# Editing a minibinder against acyl carrier protein

The target was acyl carrier protein from Sandarakinorhabdus.

Target sequence: MTLIDQIRDVFLTELGIPEEEFAPTLAYGAIPEWDSASHMVIVTALEERFGIMFESDELVELSTVARIEEALKAKGVEDGGAA

Starting binder: SIDYRAIARRMIQVAEKLKERLGPDDPLYRQIEALITLLRDFLAEDDDDLDEEVKKELQRIFDSLVAILIQVAAQ

The two are predicted to dock like this:
């Protein structure tokens, strides 16, 4: 699975949204399912899935799916290698 | 399940860093302090069961902090 596929899985699982709502441009607050509490659930799920921890000042940068992918790459997370 | 206490502790850490970035002359500084106080009051309570009204109140506090975070990041 690619990195974006794994991020999608977290979003679909934790937010309970249809696949059609997920896109790299999806932003915090653009859909009601992605709110402040679910934002922290997403962050925690990503940390658990990838074995990383976001710093407090990094959380401000996680405002879109695309930015989340960039932040994960910056932490050394790569595609799952299967792709 | 959502661990609201863990979220609140992490949001306090984030908010303290945001205060440091903004400085005490920024109007948002006092707003952030008020939100931190509410979260600390919640964490100080010795009640493990959260009713829906408490969850809704926490949601509003988290909403306010995240909104400030996003506003500041867009500058």
């Amino acid at each position: 699975m690619t990195l974006i596929d794994q991020i999608r899985d977290v979003f679909l699982t934790e937010l309970g949204i249809p696949e059609e709502e997920f896109a790299p441009t999806l932003a915090y607050g653009a859909i009601p399912e992605w709110d402040s509490a679910s934002h922290m659930v997403i962050v925690t799920a990503l940390e658990e899935r990838f074995g990383i921890m976001f710093e407090s000042d990094e959380l401000v940068e996680l405002s879109t799916v695309a930015r989340i992918e960039e932040a994960l790459k910056a932490k050394g997370v790569e595609d799952g290698g299967a792709a | 399940s959502i661990d609201y206490r863990a979220i609140a502790r992490r949001m306090i850490q984030v908010a303290e860093k945001l205060k440091e970035r903004l400085g005490p002359d920024d109007p948002l500084y006092r707003q952030i302090e008020a939100l931190i106080t509410l979260l600390r009051d919640f964490l100080a309570e010795d009640d493990d069961d959260l009713d829906e009204e408490v969850k809704k109140e926490l949601q509003r506090i988290f909403d306010s902090l995240v909104a400030i975070l996003i506003q500041v990041a867009a500058q």

All structures and effects of edits described here were inferred from computer predictions, not measured.

## Helix 3 and the target's Ser36

Trial 1 made p.Phe62Trp and p.Asp63Glu in the starting binder, and predicted affinity was much lower than for the template, meaning the best design so far. On the binder's helix 3, Phe62 had rested against target Ser36 and Ala37, while Asp63 hydrogen-bonded to Ser36. Both edits preserved the chemistry but added size, which may have disturbed a close fit.

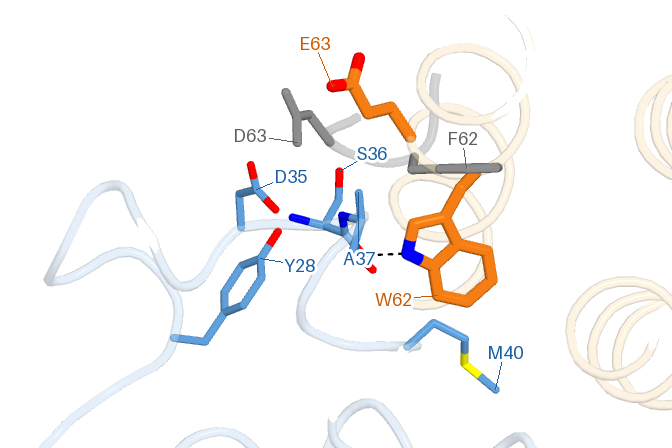
Edits p.Phe62Trp and p.Asp63Glu, with old side chains in gray, new ones in orange, and target residues including Ser36 and Ala37 in blue. The close-ups each come from a single predicted structure, whose polar contacts are dashed; some don't hold up in repeat predictions, and the text doesn't count them.

Trial 2, p.Gln59Phe with p.Leu69Trp, was flagged for a predicted loss of affinity. Binder Gln59 had hydrogen-bonded to target Asp35 and Ser36, which a phenylalanine side chain cannot do, and binder Leu69 had touched target Val60. The variant could not be placed reliably on the target, so its new contacts were unknown.

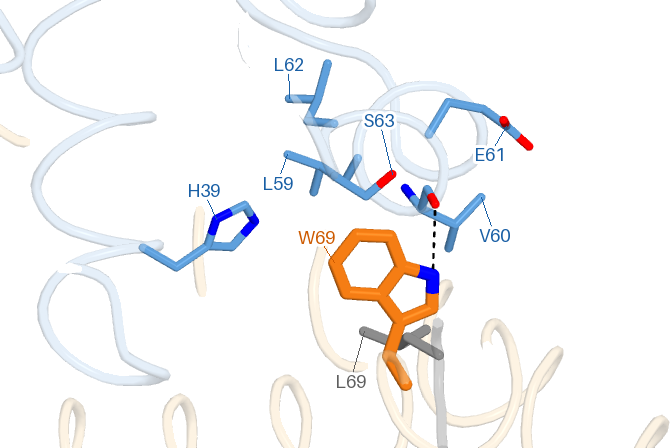
Edit p.Leu69Trp with target His39, Leu59, Val60 and Glu61.

In trial 3, the binder carrying p.Phe62Asn and p.Leu69Met was computed to bind far less favorably than the template. No dependable complex emerged. Small, polar asparagine probably could not replace the ring's broad surface against target Ser36 and Ala37, though the methionine may also have contributed.

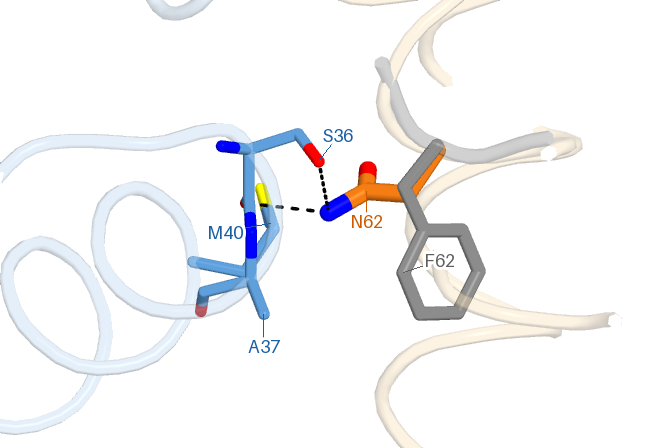
Edit p.Phe62Asn with target Ser36, Ala37 and Met40.

Trial 4's p.Gln59Met and p.Phe62His severely compromised predicted affinity and left the binder's placement uncertain. Methionine lacks the amide suited to target Asp35, and histidine offers target Ala37 a smaller, more polar ring than phenylalanine does.

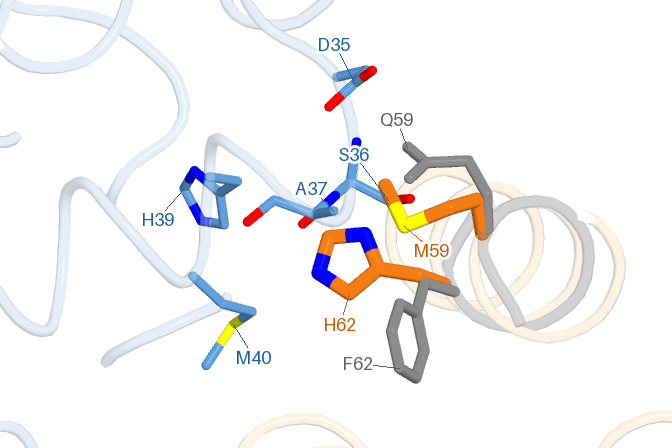
Edits p.Phe62His and p.Gln59Met, overlaid on the template's pose, with target Asp35, Ser36 and Ala37.

## Where helices 1 and 3 meet the target

Trial 5 combined p.Val14Ile and p.Phe62Trp, and predicted affinity went down sharply. Val14, on the binder's helix 1, had leaned on target Ser56. The new contacts were unresolved, but larger and smaller replacements for binder Phe62 had now both accompanied large losses, suggesting a need for its particular shape.

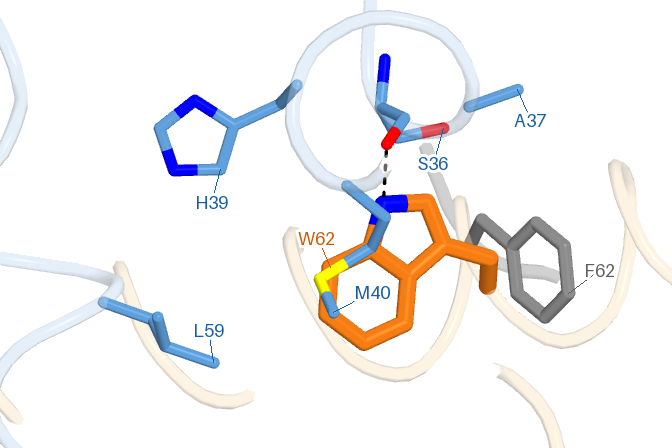
Edit p.Phe62Trp with target Ser36, Ala37, His39 and Met40.

Per the model, trial 6's p.Lys17Leu and p.Gln59Leu probably lowered affinity a great deal. There was no trustworthy arrangement to inspect. Binder Lys17 had made no steady target contact, so suspicion fell more on putting a greasy leucine at position 59, beside the target's charged Asp35.

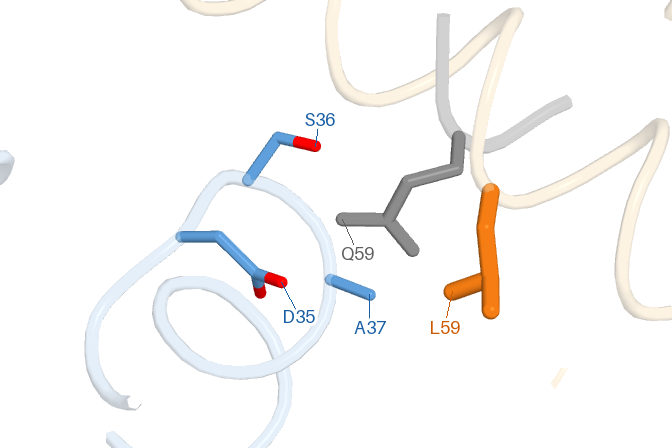
Edit p.Gln59Leu with target Asp35, Ser36 and Ala37.

For trial 7's variant, p.Met11Tyr with p.Asp63Phe, predicted affinity was lower than the template's. Binder Met11 had nestled against target Met40, a pairing of flexible nonpolar chains. A rigid ring may have fitted less well there, and phenylalanine at binder position 63 could offer target Ser36 no side-chain hydrogen bond. The modelled complex was too uncertain to check either idea.

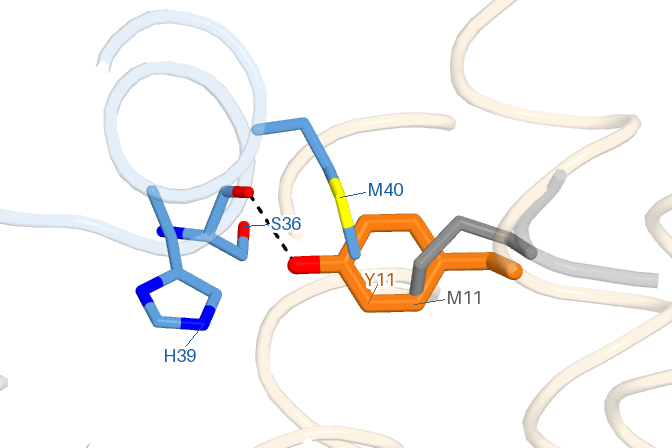
Edit p.Met11Tyr with target Ser36, His39 and Met40.

Trial 8 introduced p.Val66Lys and p.Ala73Gln, and the prediction flagged a possible affinity loss. Binder Val66 had touched target Tyr28 and Ser36, and binder Ala73 had met target Val60. Long polar side chains may have been costly to bury there, although no clear binding geometry emerged.

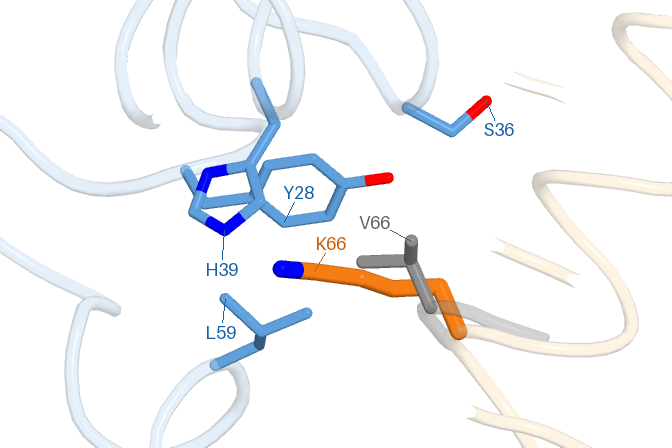
Edit p.Val66Lys with target Tyr28, Ser36, His39 and Leu59.

Computationally, trial 9's binder, carrying p.Ile7His and p.Leu69Phe, bound much less favorably than the template. Binder Ile7 and Leu69 had made nonpolar contacts with target Met40 and Val60, respectively. The variant found no settled position, perhaps because flat rings were poor substitutes for branched chains.

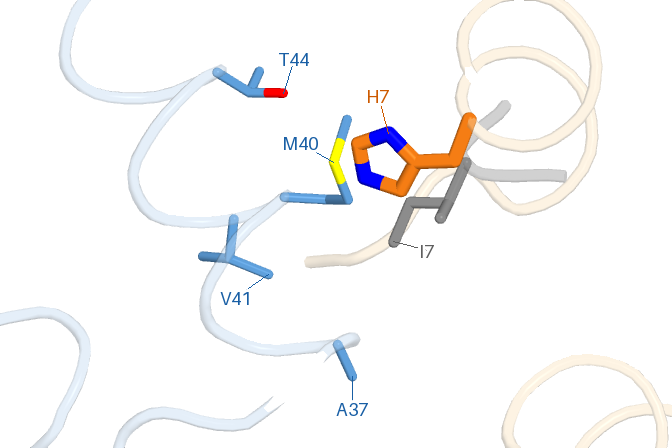
Edit p.Ile7His with target Ala37, Met40, Val41 and Thr44.

In trial 10, p.Arg10Lys and p.Gln59Ile compromised modelled affinity. Binder Arg10 had lain against target Met40, formed a salt bridge with Glu47 and hydrogen-bonded to the backbone of Phe54. Lysine keeps the charge but lacks arginine's broad hydrogen-bonding tip, while isoleucine removes the amide at position 59. With the new contacts undetermined, either could have mattered.

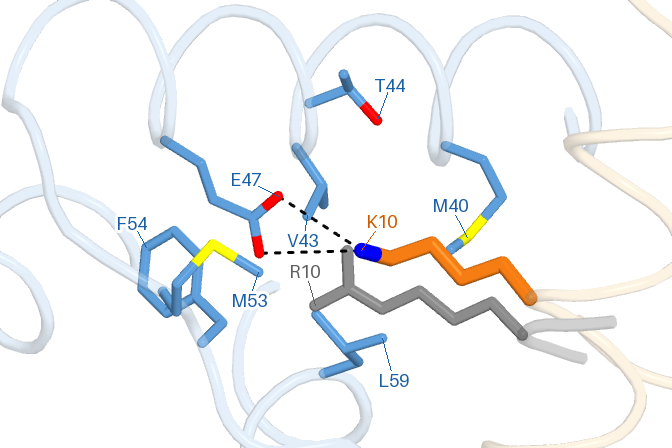
Edit p.Arg10Lys with target Met40, Glu47 and Phe54.

With p.Val14Arg and p.Leu69Met in trial 11, predicted affinity went down. The complex was again poorly defined. Arginine may have been too long for valine's place beside target Ser56, or methionine may have matched target Val60 less well than leucine had.

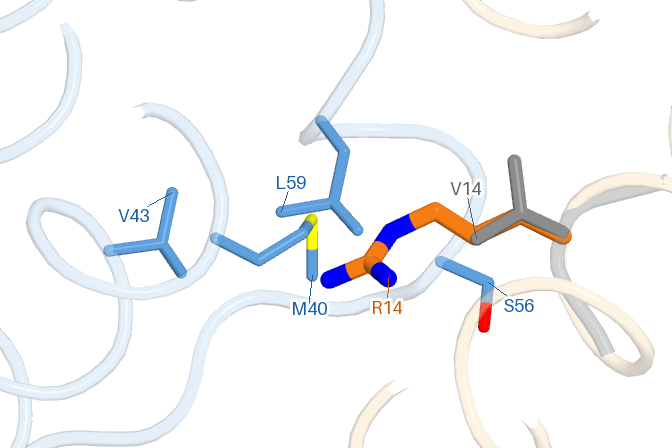
Edit p.Val14Arg, overlaid on the template's pose, with target Met40, Val43, Ser56 and Leu59.

Trial 12 paired p.Met11Val with p.Leu69Tyr, which, per the model, probably lowered affinity. Valine has less reach toward target Met40, and tyrosine brings bulk and a hydroxyl toward target Val60, but no reliable structure supported either explanation. Every replacement of binder Leu69 had come with a second edit, so its own importance stayed unclear.

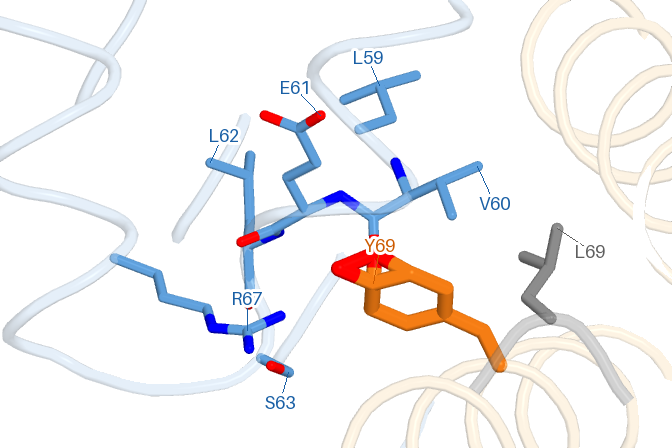
Edit p.Leu69Tyr with target Leu59, Val60 and Glu61.

## Around the target's Tyr28, Met40 and Val60

Trial 13 made p.Lys56Ala and p.Ile70Gln, and predicted affinity was much higher than for the template, which was still the starting binder. Binder position 56 had no steady target contact before or after. At position 70, isoleucine had touched target Tyr28, whereas glutamine lay against target Val60. Glutamine can combine such contact with hydrogen bonding, but the shift alone did not explain so large a gain. Both edits were carried into the new template.

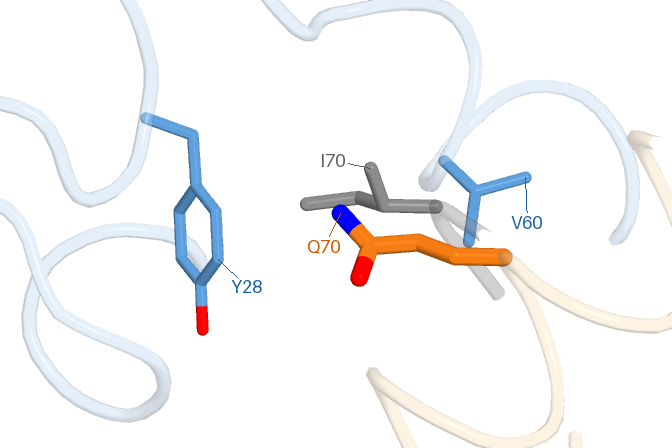
Edit p.Ile70Gln with target Tyr28 and Val60.

Trial 14, p.Ile7Arg with p.Asp63Glu, was flagged for a large predicted loss of affinity. In the template, binder Ile7 had covered target Ala37 and Met40, an unwelcoming spot for a charge. Lengthening binder Asp63 may also have spoiled its hydrogen bonding to target Ser36. The variant's own placement was too doubtful to tell.

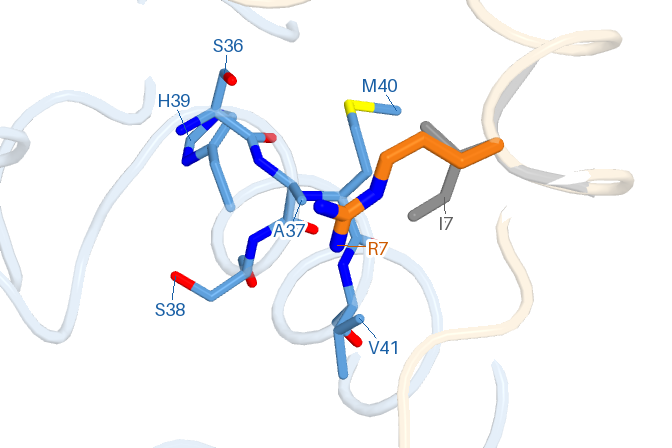
Edit p.Ile7Arg, overlaid on the template's pose, with target Ala37, Met40 and Val41.

In trial 15, the binder carrying p.Ile2Gln and p.Val66Phe was computed to bind far more favorably than the template. Binder Val66 had reached only target Tyr28 and Ser36. Phenylalanine kept both and extended to His39, Met40 and Val60, apparently filling space that valine had left open. In a binder loop, Ile2 had rested on target Val41, while Gln2 only grazed target Ala37 and Ser38.

Elsewhere, binder Ile7 picked up target Val41, and binder Leu18 met target Asp57 and Val60. Binder Arg10 lost its hydrogen bond to target Phe54, and binder Leu69 left Val60. The new ring seemed the likelier source of the gain, though it was not tested alone. Both edits joined the template.

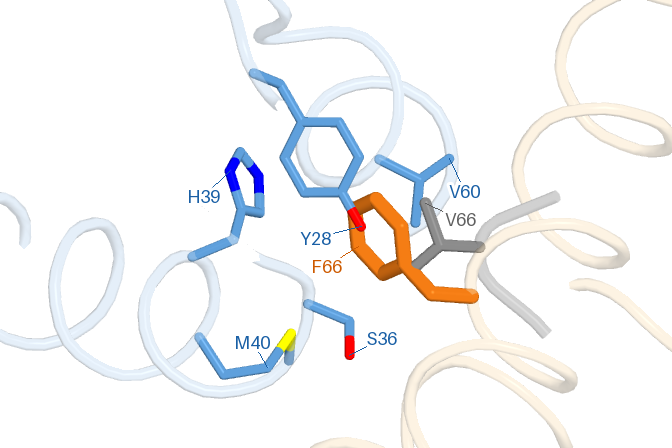
Edit p.Val66Phe with target Tyr28, Ser36, His39, Met40 and Val60.

## Helix 2

Trial 16's p.Tyr29His and p.Asp41Ala left predicted affinity about where it was. Both sat on the binder's helix 2, and neither the old nor the new residues steadily touched the target. Binder Gln59 lost its hydrogen bond to target Asp35, suggesting that this bond was dispensable in this setting. The edits were not kept.

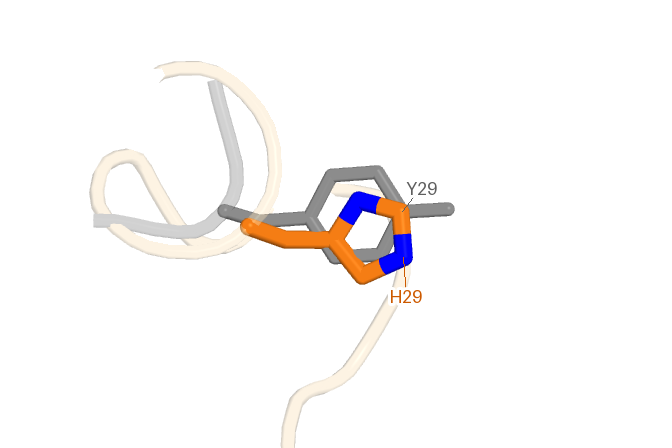
Edit p.Tyr29His, with no target residue near enough to be drawn.

## From the target's Met40 to Ser56

For trial 17's p.Met11Phe and p.Lys17Asp, predicted affinity stayed about the same. Binder Phe11 kept methionine's contact with target Met40 and added Ser36. Binder Asp17 touched target Ser56, as lysine had, and also hydrogen-bonded to it. Binder Val14 and Leu69 gained target Leu59 and Val60, respectively, but binder Ile7 and Arg10 lost target Met40, and binder Leu18 lost target Asp57. The gains and losses may have cancelled, and the template was unchanged.

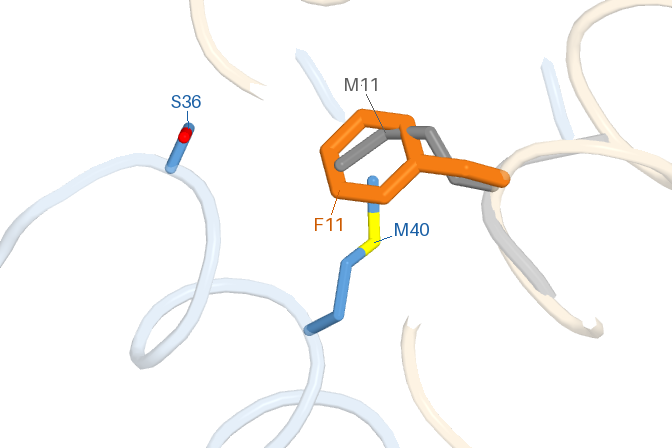
Edit p.Met11Phe with target Ser36 and Met40.

Per the model, trial 18's p.Lys17Trp and p.Phe66Val probably lowered affinity by a wide margin. Binder Trp17 reached beyond target Ser56 to Asp57 and Val60, but binder Leu18 lost those two partners and binder Val14 lost Ser56. Valine at position 66 gave up target His39, Met40 and Val60.

Binder Arg10 regained its bond to target Phe54, and binder Leu69 and Ala73 met target Val60, without making up the difference. The result supported a role for Phe66, although crowding by tryptophan could have shared the blame.

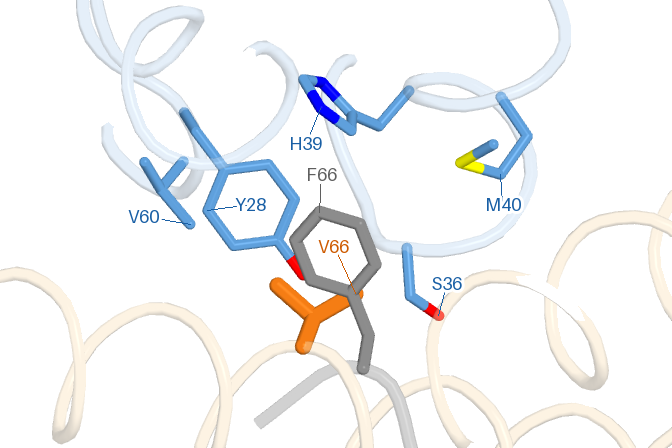
Edit p.Phe66Val with target Tyr28, Ser36, His39, Met40 and Val60.

## The interface as a whole

The best design came from trial 15. It carried p.Ile2Gln, p.Lys56Ala, p.Val66Phe and p.Ile70Gln, had a confidently modelled interface, and was predicted to bind far better than the starting binder.

Final sequence: SQDYRAIARRMIQVAEKLKERLGPDDPLYRQIEALITLLRDFLAEDDDDLDEEVKAELQRIFDSLFAILQQVAAQ

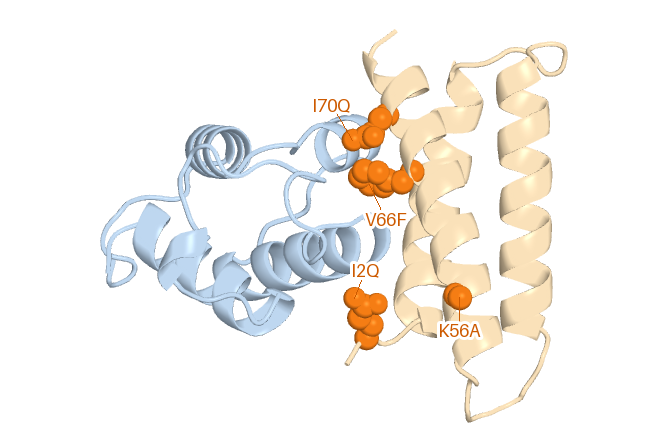
The whole final complex, with the target in pale blue, the binder in pale orange, and side chains that differ from the start as orange spheres.

On the binder's helix 3, the predictions favored phenylalanine at 66, spanning target Tyr28, Ser36, His39, Met40 and Val60. They also favored glutamine at 70, which in the final complex both touched target Val60 and hydrogen-bonded to its backbone. Nearby, they favored keeping binder Phe62 against target Ala37, with the binder's polar Gln59 and Asp63 bonding to target Asp35 and Ser36, respectively.

On helix 1, the preferred design placed nonpolar side chains at 7 and 11 around target Met40, a compact valine at 14 beside target Ser56, and leucine at 18 reaching target Val60. Binder Arg10 and Arg21 formed salt bridges with target Glu47 and Asp57, respectively.

Because edits came in pairs, each single-position lesson remained an inference. Overall, the predictions argued against replacing binder Phe62, lengthening Asp63, making 59 or 63 nonpolar, or putting charges at 7, 14 or 66. They favored filling the space between target Tyr28, Met40 and Val60 with an aromatic ring while preserving the close polar fit at target Ser36.